The target is a HicB-like antitoxin of toxin-antitoxin system domain-containing protein, possibly a single domain of it: MSTFTAVLHKEDDTYVAECPEVGTVSQGKTIEEAVSNLKEATELYLEEFPLTKKKRAILTTFEVSSVATS

The starting binder is a nanobody, numbered sequentially along its chain: QVQLQESGGGLVQAGGSLRLSCTASGRLDSNSRVGWFRQAPGKDREFVAAIWWGDGDTDNAGSVKGRFTISRDNAKNTVYLQMNSLKPEDTAVYYCAAAELHRYTTEGYTIYWGQGTQVTVSS

Predicted structure:
Amino acid sequence: MSTFTAVLHKEDDTYVAECPEVGTVSQGKTIEEAVSNLKEATELYLEEFPLTKKKRAILTTFEVSSVATS
Amino acid sequence: QVQLQESGGGLVQAGGSLRLSCTASGRLDSNSRVGWFRQAPGKDREFVAAIWWGDGDTDNAGSVKGRFTISRDNAKNTVYLQMNSLKPEDTAVYYCAAAELHRYTTEGYTIYWGQGTQVTVSS
């Protein structure tokens, strides 16, 4: 069992979850559903097209100046 | 839609080398993976090697590690498999495959397969 990263954002009434290590993307009406769907899609993909070494996502932050929105 | 055409297969003596090529007709995204699978008679198709189209990172099956090298040429839309130190057990039909990830779809990906190229390694 390997640990993968889920990064989420909300679009309208839907959560979008993306796995940066693989690039798979899924959606759900709740965070839990979106992550569950992402897990399933990622497992199916890797079953077909394996990874043979551990990929790690690196997440970081940076600051920007305040920006006006129009 | 991606179409894949392999070339470079053939007959070679054990210890020899071959280079397989796979040219894609169609667009490959940076998060696409392109790779090689092989199938010997009476066996299941097995993974050989893959490369991430965007950053060129690679994966190799343990059975070919150190002997096979996968590479890509983005300008030519082509992936190569350099096979060195070939053994009779490497004899198989080699298939090029490309995995395209689809956002916002039920399955989330499609795998496109080439027609295959025969590699035969004589003892």

All structures and binding outcomes here are computed predictions, not measurements.

## Variant 1

The first swaps are Arg33Met/Ala98Met. The binder's Arg33, in CDR1, lies against target Tyr45 and Phe49 and hydrogen-bonds to the backbone of Phe49 and Pro50. Ala98, in CDR3, only grazes Phe49.

Introduced into the binder, the pair gives a severely compromised predicted affinity, so the starting design stays. No reliable binding pose emerges. Methionine cannot make arginine's side-chain hydrogen bonds, a plausible cause, although added bulk at 98 could also contribute.

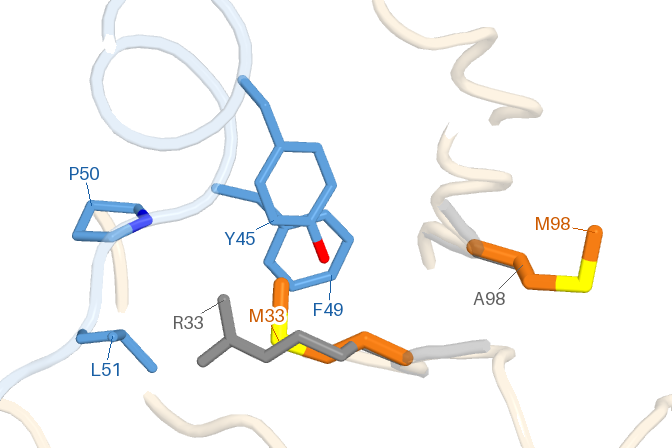
Arg33Met/Ala98Met overlaid on the earlier pose, with old side chains gray, new ones orange, and target Tyr45, Phe49 and Pro50 blue. These views use one predicted model apiece and draw its polar contacts as dashes; the text goes by what most predictions agree on, which may be fewer bonds.

## Variant 2

Ala99Val/Leu101Ile/Gly108Ala alters CDR3. Ala99 touches target Tyr45 and Phe49, Leu101 touches target Gly23 and Tyr45, and Gly108 has no consistent contact.

Here's what the swaps do to this binder: they raise predicted affinity, and all three carry forward. Val99 keeps the same partners, Ile101 adds target Thr24, and Ala108 brushes target Val25 and Ala41. Binder Tyr109 also gains a hydrogen bond to target Glu48. Together, these modest nonpolar changes probably make the loop fit more snugly.

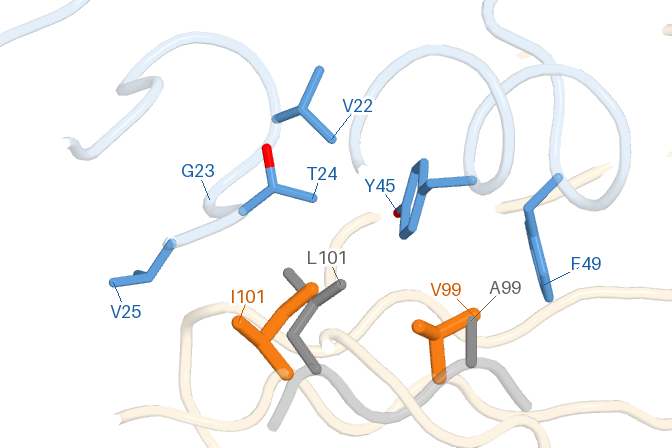
Leu101Ile and Ala99Val beside target Gly23, Thr24, Tyr45 and Phe49.

## Variant 3

Arg33Ala/Ile101Tyr/Tyr109His/Ile111Leu changes the backbone-binding arginine and three CDR3 residues. Ile101 meets target Gly23, Thr24 and Tyr45. Tyr109 rests on target Leu44, Tyr45 and Glu48, and Ile111 also touches Glu48.

With these swaps, modelled binding comes out far weaker than for the best design so far, and they are dropped. The binder cannot be placed with confidence. Losing Arg33's hydrogen bonds may matter, but four simultaneous changes obscure the cause.

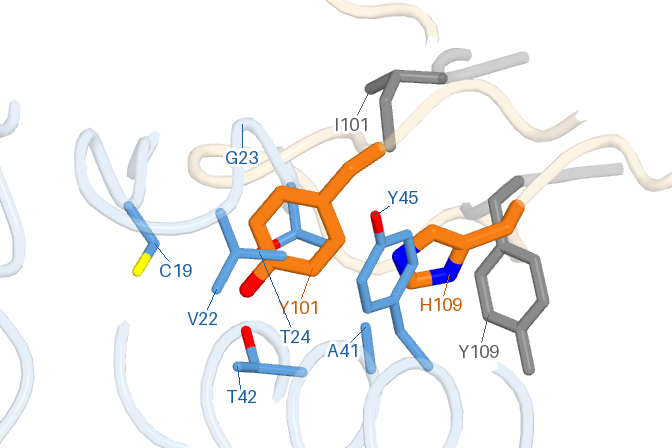
Tyr109His and Ile101Tyr overlaid on the earlier pose, near target Gly23, Thr24, Ala41 and Tyr45.

## Variant 4

In Arg33Tyr/Ile101Leu/Tyr104Trp, the arginine beside target Phe49 becomes aromatic, and position 101, by target Thr24, reverts to leucine. Tyr104, in CDR3, currently touches and hydrogen-bonds to target Glu11.

Compared with the best design so far, this binder shows a large loss of predicted affinity and is set aside. Its pose is uncertain. Since the starting design accommodates Leu101, suspicion falls more on the polar contacts at 33 and 104.

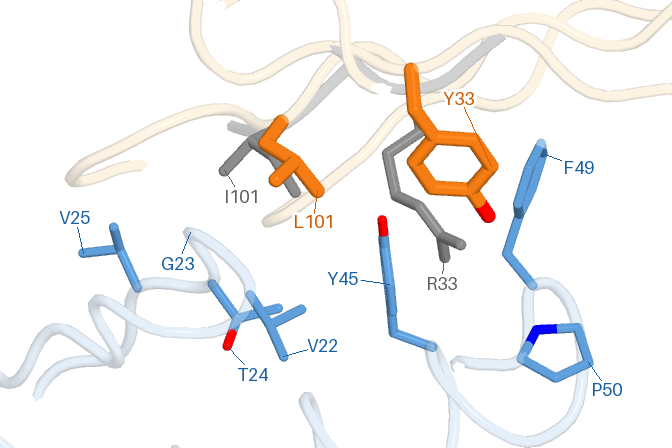
Arg33Tyr and Ile101Leu overlaid on the earlier pose, with target Gly23, Tyr45, Phe49 and Pro50.

## Variant 5

Next comes Asp57Glu/Ile101Trp. Asp57, in CDR2, forms salt bridges with target Lys53 and Lys55, while Ile101 sits against target Gly23, Thr24 and Tyr45.

This variant's predicted grip is looser than before, and neither swap is kept. Trp101 additionally reaches target Val22, but Glu57 merely skims Lys55, and binder Trp52 loses target Leu51. Binder Arg33 and Phe37 gain contacts, apparently too little to compensate. Keeping a charge need not keep a salt bridge, which also depends on side-chain length.

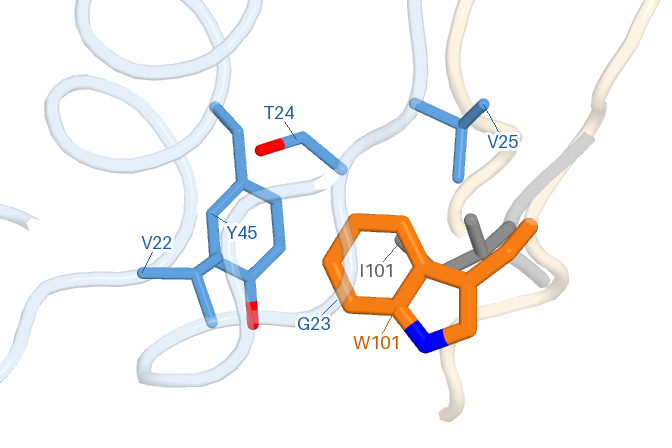
Ile101Trp with target Val22, Gly23, Thr24 and Tyr45.

## Variant 6

Ala97Gly/Ile101Asp changes two nonpolar CDR3 residues: Ala97 against target Phe49, and Ile101 against target Gly23, Thr24 and Tyr45.

If these swaps are applied, binding is expected to fall sharply, so both are discarded. No dependable complex is predicted. Aspartate would probably pay a price for shedding water at a packed site, while glycine removes a methyl group and loosens the backbone.

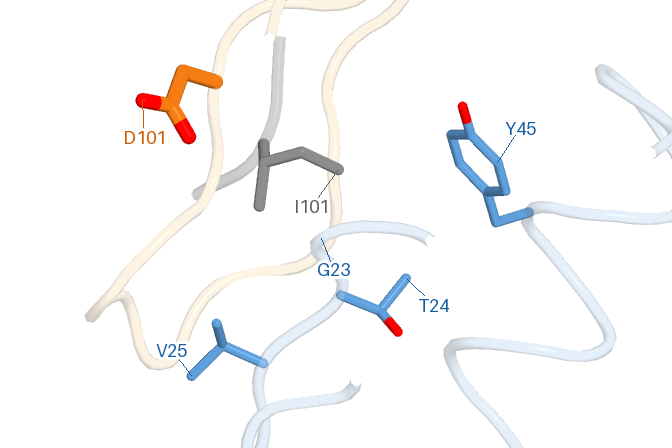
Ile101Asp near target Gly23, Thr24, Val25 and Tyr45.

## Variant 7

The swaps are Asp55Asn/Ile101Gly/Tyr109Gly. Asp55, in CDR2, grazes target Lys55. Ile101 and Tyr109 both contact target Tyr45, and Tyr109 hydrogen-bonds to target Glu48 and the Leu44 backbone.

Introduced together, they leave predicted affinity badly compromised and are not retained. Asn55 and Gly109 make no lasting contact, and Gly101 scarcely reaches target Gly23. The binder shifts, breaking the salt bridges from its Asp57 to target Lys53 and its Arg103 to target Glu18. Removing two large side chains likely deprives CDR3 of its support.

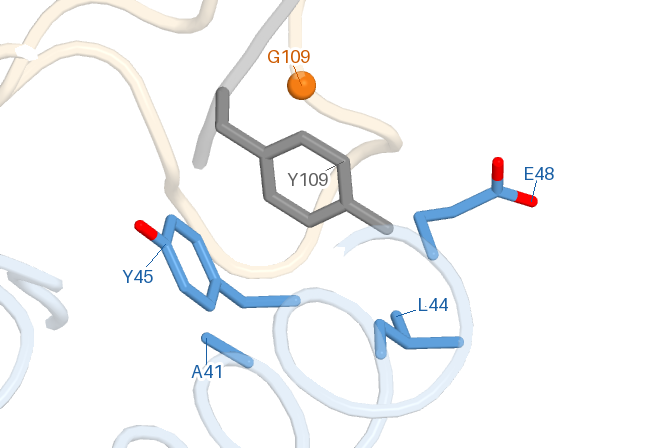
Tyr109Gly beside target Ala41, Leu44, Tyr45 and Glu48.

## Variant 8

Asp59Asn/Ala97Asp removes one charge and adds another. Asp59, in CDR2, touches target Leu51 and Thr52, hydrogen-bonding to the Thr52 side chain and the backbone of Thr52 and Lys53. Ala97 abuts target Phe49.

Here the effect is a much lower computed affinity, and the pair is dropped. No trustworthy pose is available. Asparagine may accept those hydrogen bonds less well, and a carboxylate at 97 probably suits the greasy Phe49 ring poorly.

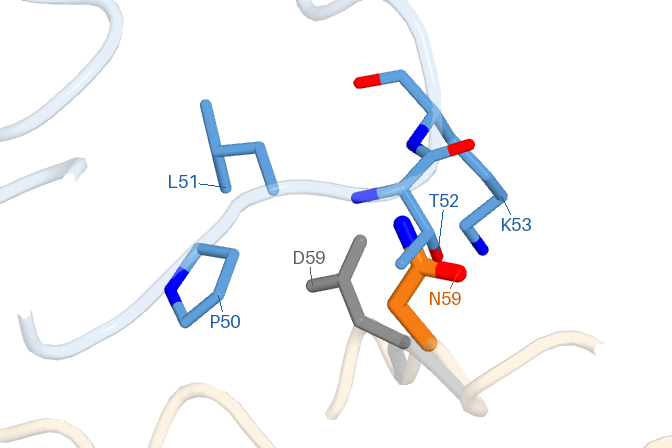
Asp59Asn overlaid on the earlier pose, beside target Leu51, Thr52 and Lys53.

## Variant 9

Arg33Tyr/Val34Ile/Asp59Phe replaces two side chains that hydrogen-bond to the target backbone between Phe49 and Lys53. It also enlarges CDR1's Val34, which lightly touches Phe49.

With this trio, predicted binding comes out much weaker than for the best design so far, which stays. The binder finds no convincing placement. Aromatic rings probably cannot reproduce the hydrogen bonding of Arg33 and Asp59, though neither swap is tested alone.

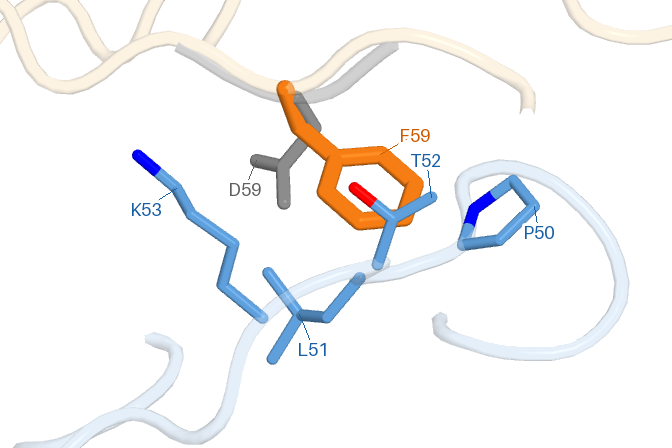
Asp59Phe overlaid on the earlier pose, along target Pro50 to Lys53.

## Variant 10

Arg103His/Ala108Pro/Tyr109Gln lies within CDR3. Arg103 forms a salt bridge with target Glu18 and leans on Val25. Ala108 brushes target Val25 and Ala41, and Tyr109 covers target Leu44, Tyr45 and Glu48.

Against the best design so far, this binder shows a steep loss of modelled affinity and is discarded. Its binding geometry is unresolved. Histidine is shorter than arginine and mostly neutral, proline constrains the loop, and glutamine lacks a ring, so any of them could contribute.

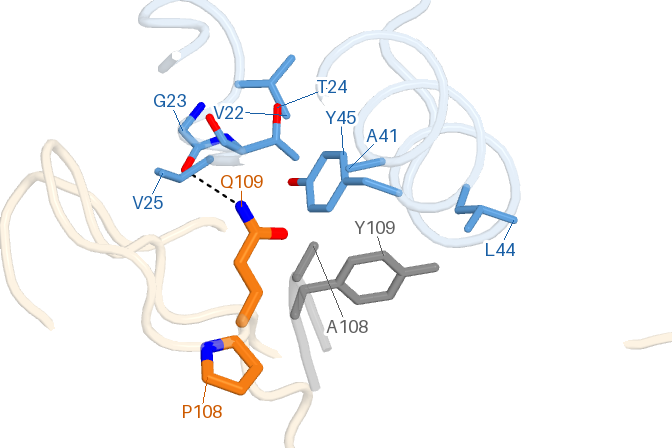
Tyr109Gln and Ala108Pro with target Val25, Ala41, Leu44 and Tyr45.

## Variant 11

Asp59Leu/Ala97Leu/Ile101Val/Tyr104Lys spans CDR2 and CDR3. The old residues' target partners include Thr52, Phe49, Tyr45 and Glu11, respectively.

The variant's computed grip is far looser than before, and nothing carries forward. With no credible pose, the explanation is tentative: Leu59 cannot make aspartate's hydrogen bonds, and Leu97 may crowd target Phe49.

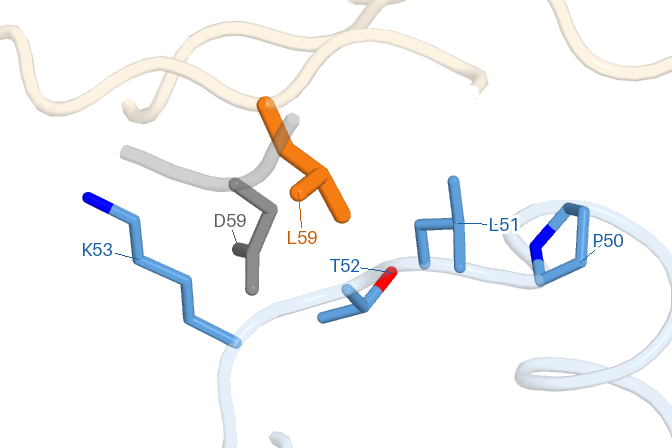
Asp59Leu beside target Pro50, Leu51, Thr52 and Lys53.

## Variant 12

Ala50Leu/Ile111Leu changes a CDR2 alanine touching target Phe49 and a CDR3 isoleucine touching target Glu48.

If the pair is applied, binding is predicted to go down, so it is left behind. Both leucines contact Phe49, while binder Arg33 loses its hold on target Phe49 and Pro50 and bonds to the Val22 backbone instead. New links from binder Asn31 to target Gly23 and binder Arg103 to target Glu11 do not make up the difference. The leucines may be crowding Arg33 out of position.

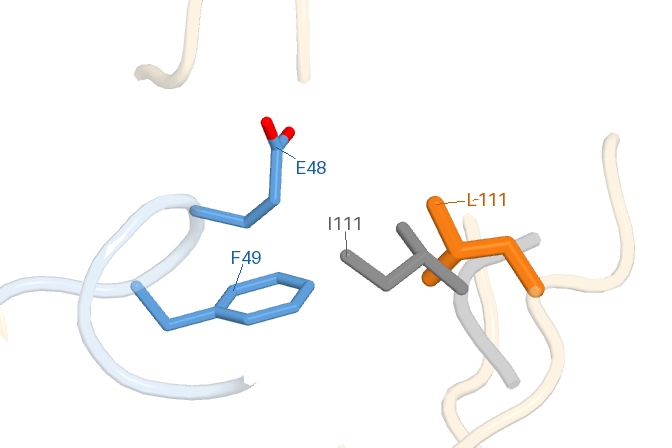
Ile111Leu next to target Glu48 and Phe49.

## Variant 13

Ser32Asn/Asp55Asn/His102Asn/Tyr109Phe involves all three CDRs. Ser32 has no stable contact, Asp55 grazes target Lys55, and His102 grazes target Val25. Tyr109 lies on the target helix, hydrogen-bonding to Glu48 and the Leu44 backbone.

Introduced into the binder, these swaps give an improved predicted affinity, and all four are kept. Asn32 hydrogen-bonds to the target's Val22 backbone and to Tyr45, which it also rests against. Phe109 loses the hydrogen bonds but still covers Leu44 and Tyr45, and binder Ala108 settles onto target Ala41. Asn55 and Asn102 make little or no contact. Asn32 is a plausible source of the gain, but no variant isolates it.

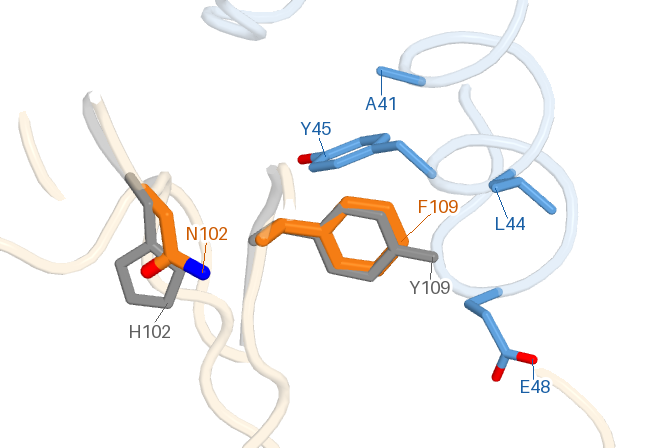
Tyr109Phe and His102Asn with target Ala41, Leu44, Tyr45 and Glu48.

## Variant 14

Ile101Leu/Tyr104Asp/Phe109Tyr restores two starting residues beside target Tyr45. It also replaces Tyr104, which hydrogen-bonds to target Glu11 and lies against Glu11 and Gln27.

These swaps lower predicted affinity and are dropped. Leu101 keeps the same partners and Tyr109 regains its bond to target Leu44, but Asp104 has no persistent contact and binder Ala108 loses its packing on target Ala41. Removing a ring and placing a negative charge near Glu11 could explain part of the decline.

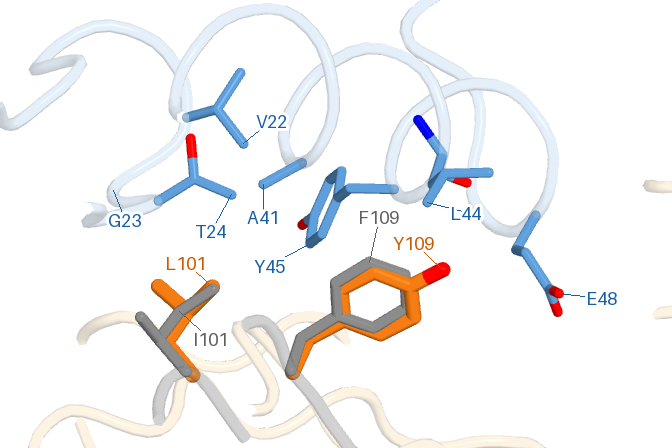
Phe109Tyr and Ile101Leu near target Gly23, Thr24, Leu44 and Tyr45.

## Variant 15

Asn32Thr/Trp52Met alters the asparagine bridging target Val22 and Tyr45, along with the CDR2 tryptophan resting on target Val22 and Leu51.

With both swaps, modelled binding comes out weaker than for the best design so far, which stands. Thr32 has no regular partner, Met52 only skims Val22, and binder Asp59 loses its packing against target Thr52. Threonine is probably too short to form the bridge, and methionine offers less surface than tryptophan.

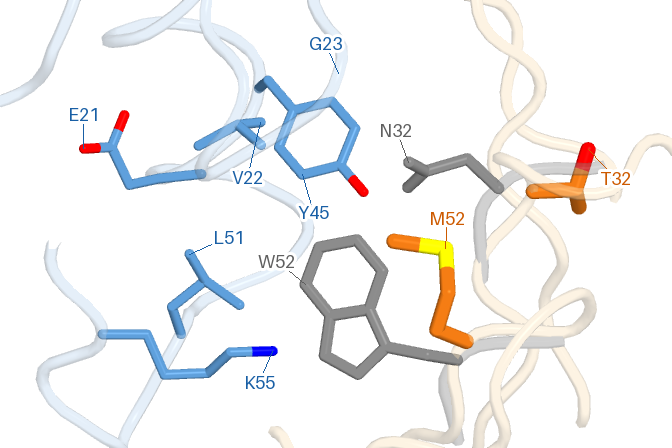
Trp52Met and Asn32Thr with target Val22, Tyr45, Leu51 and Lys55.

## Variant 16

Leu28Thr/Glu100Val changes one residue in CDR1 and one in CDR3, neither in consistent contact with the target.

Compared with the best design so far, the binder carrying them shows a gain in predicted affinity, and both are kept. Neither new residue makes a steady contact, so direct contacts do not explain the result. An effect on loop shape or overall charge is possible.

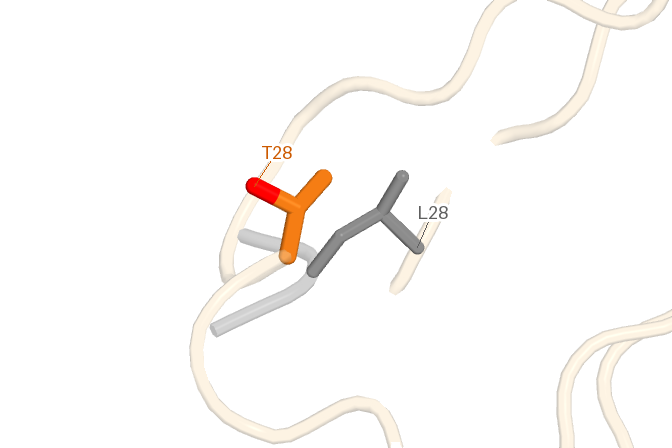
Leu28Thr, with no target residue near enough to be drawn.

## What the predictions favor

The best design overall carries Leu28Thr/Ser32Asn/Asp55Asn/Ala99Val/Glu100Val/Leu101Ile/His102Asn/Gly108Ala/Tyr109Phe. It is predicted to bind far better than the starting nanobody, with a confidently modelled interface.

Its sequence is: QVQLQESGGGLVQAGGSLRLSCTASGRTDSNNRVGWFRQAPGKDREFVAAIWWGNGDTDNAGSVKGRFTISRDNAKNTVYLQMNSLKPEDTAVYYCAAVVINRYTTEAFTIYWGQGTQVTVSS

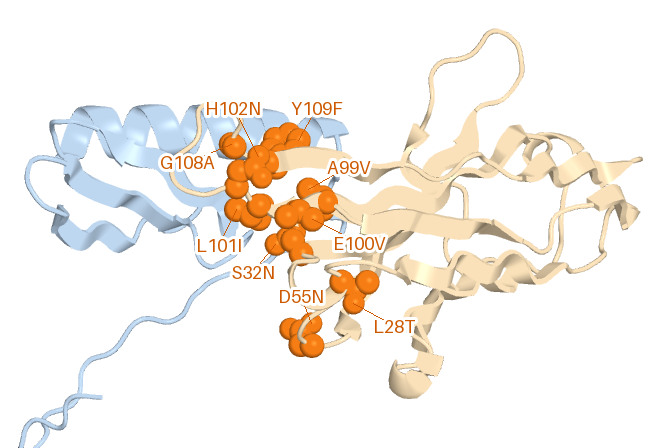
The final complex, with the target pale blue, the binder pale orange, and side chains that differ from the start as orange spheres.

The predictions favor close nonpolar packing around target Tyr45 and Phe49. The binder supplies it through small alanines at 50 and 97, branched Val99, Ile101 and Ile111, and aromatic Phe37 and Phe109. The ring at 109 appears not to need a hydroxyl. Binder Trp52 extends the packing to target Val22 and Leu51.

They also favor polar side chains that engage the target backbone: binder Asn32, Arg33 and Asp59. Every variant replacing Arg33 or Asp59 fares far worse, though always alongside other swaps. Binder Asp57, Arg103 and Tyr104 provide complementary partners for target Lys53, Glu18 and Glu11, respectively.

Because the swaps come in groups, what to avoid is an inference. The predictions point away from negative charge at binder positions 97, 101 and 104, extra bulk at 50 and 97, glycine or aromatics at 101, and removal of the rings at 52 and 109. They favor modest changes of shape and polarity that leave the backbone hydrogen bonds of Arg33 and Asp59 intact.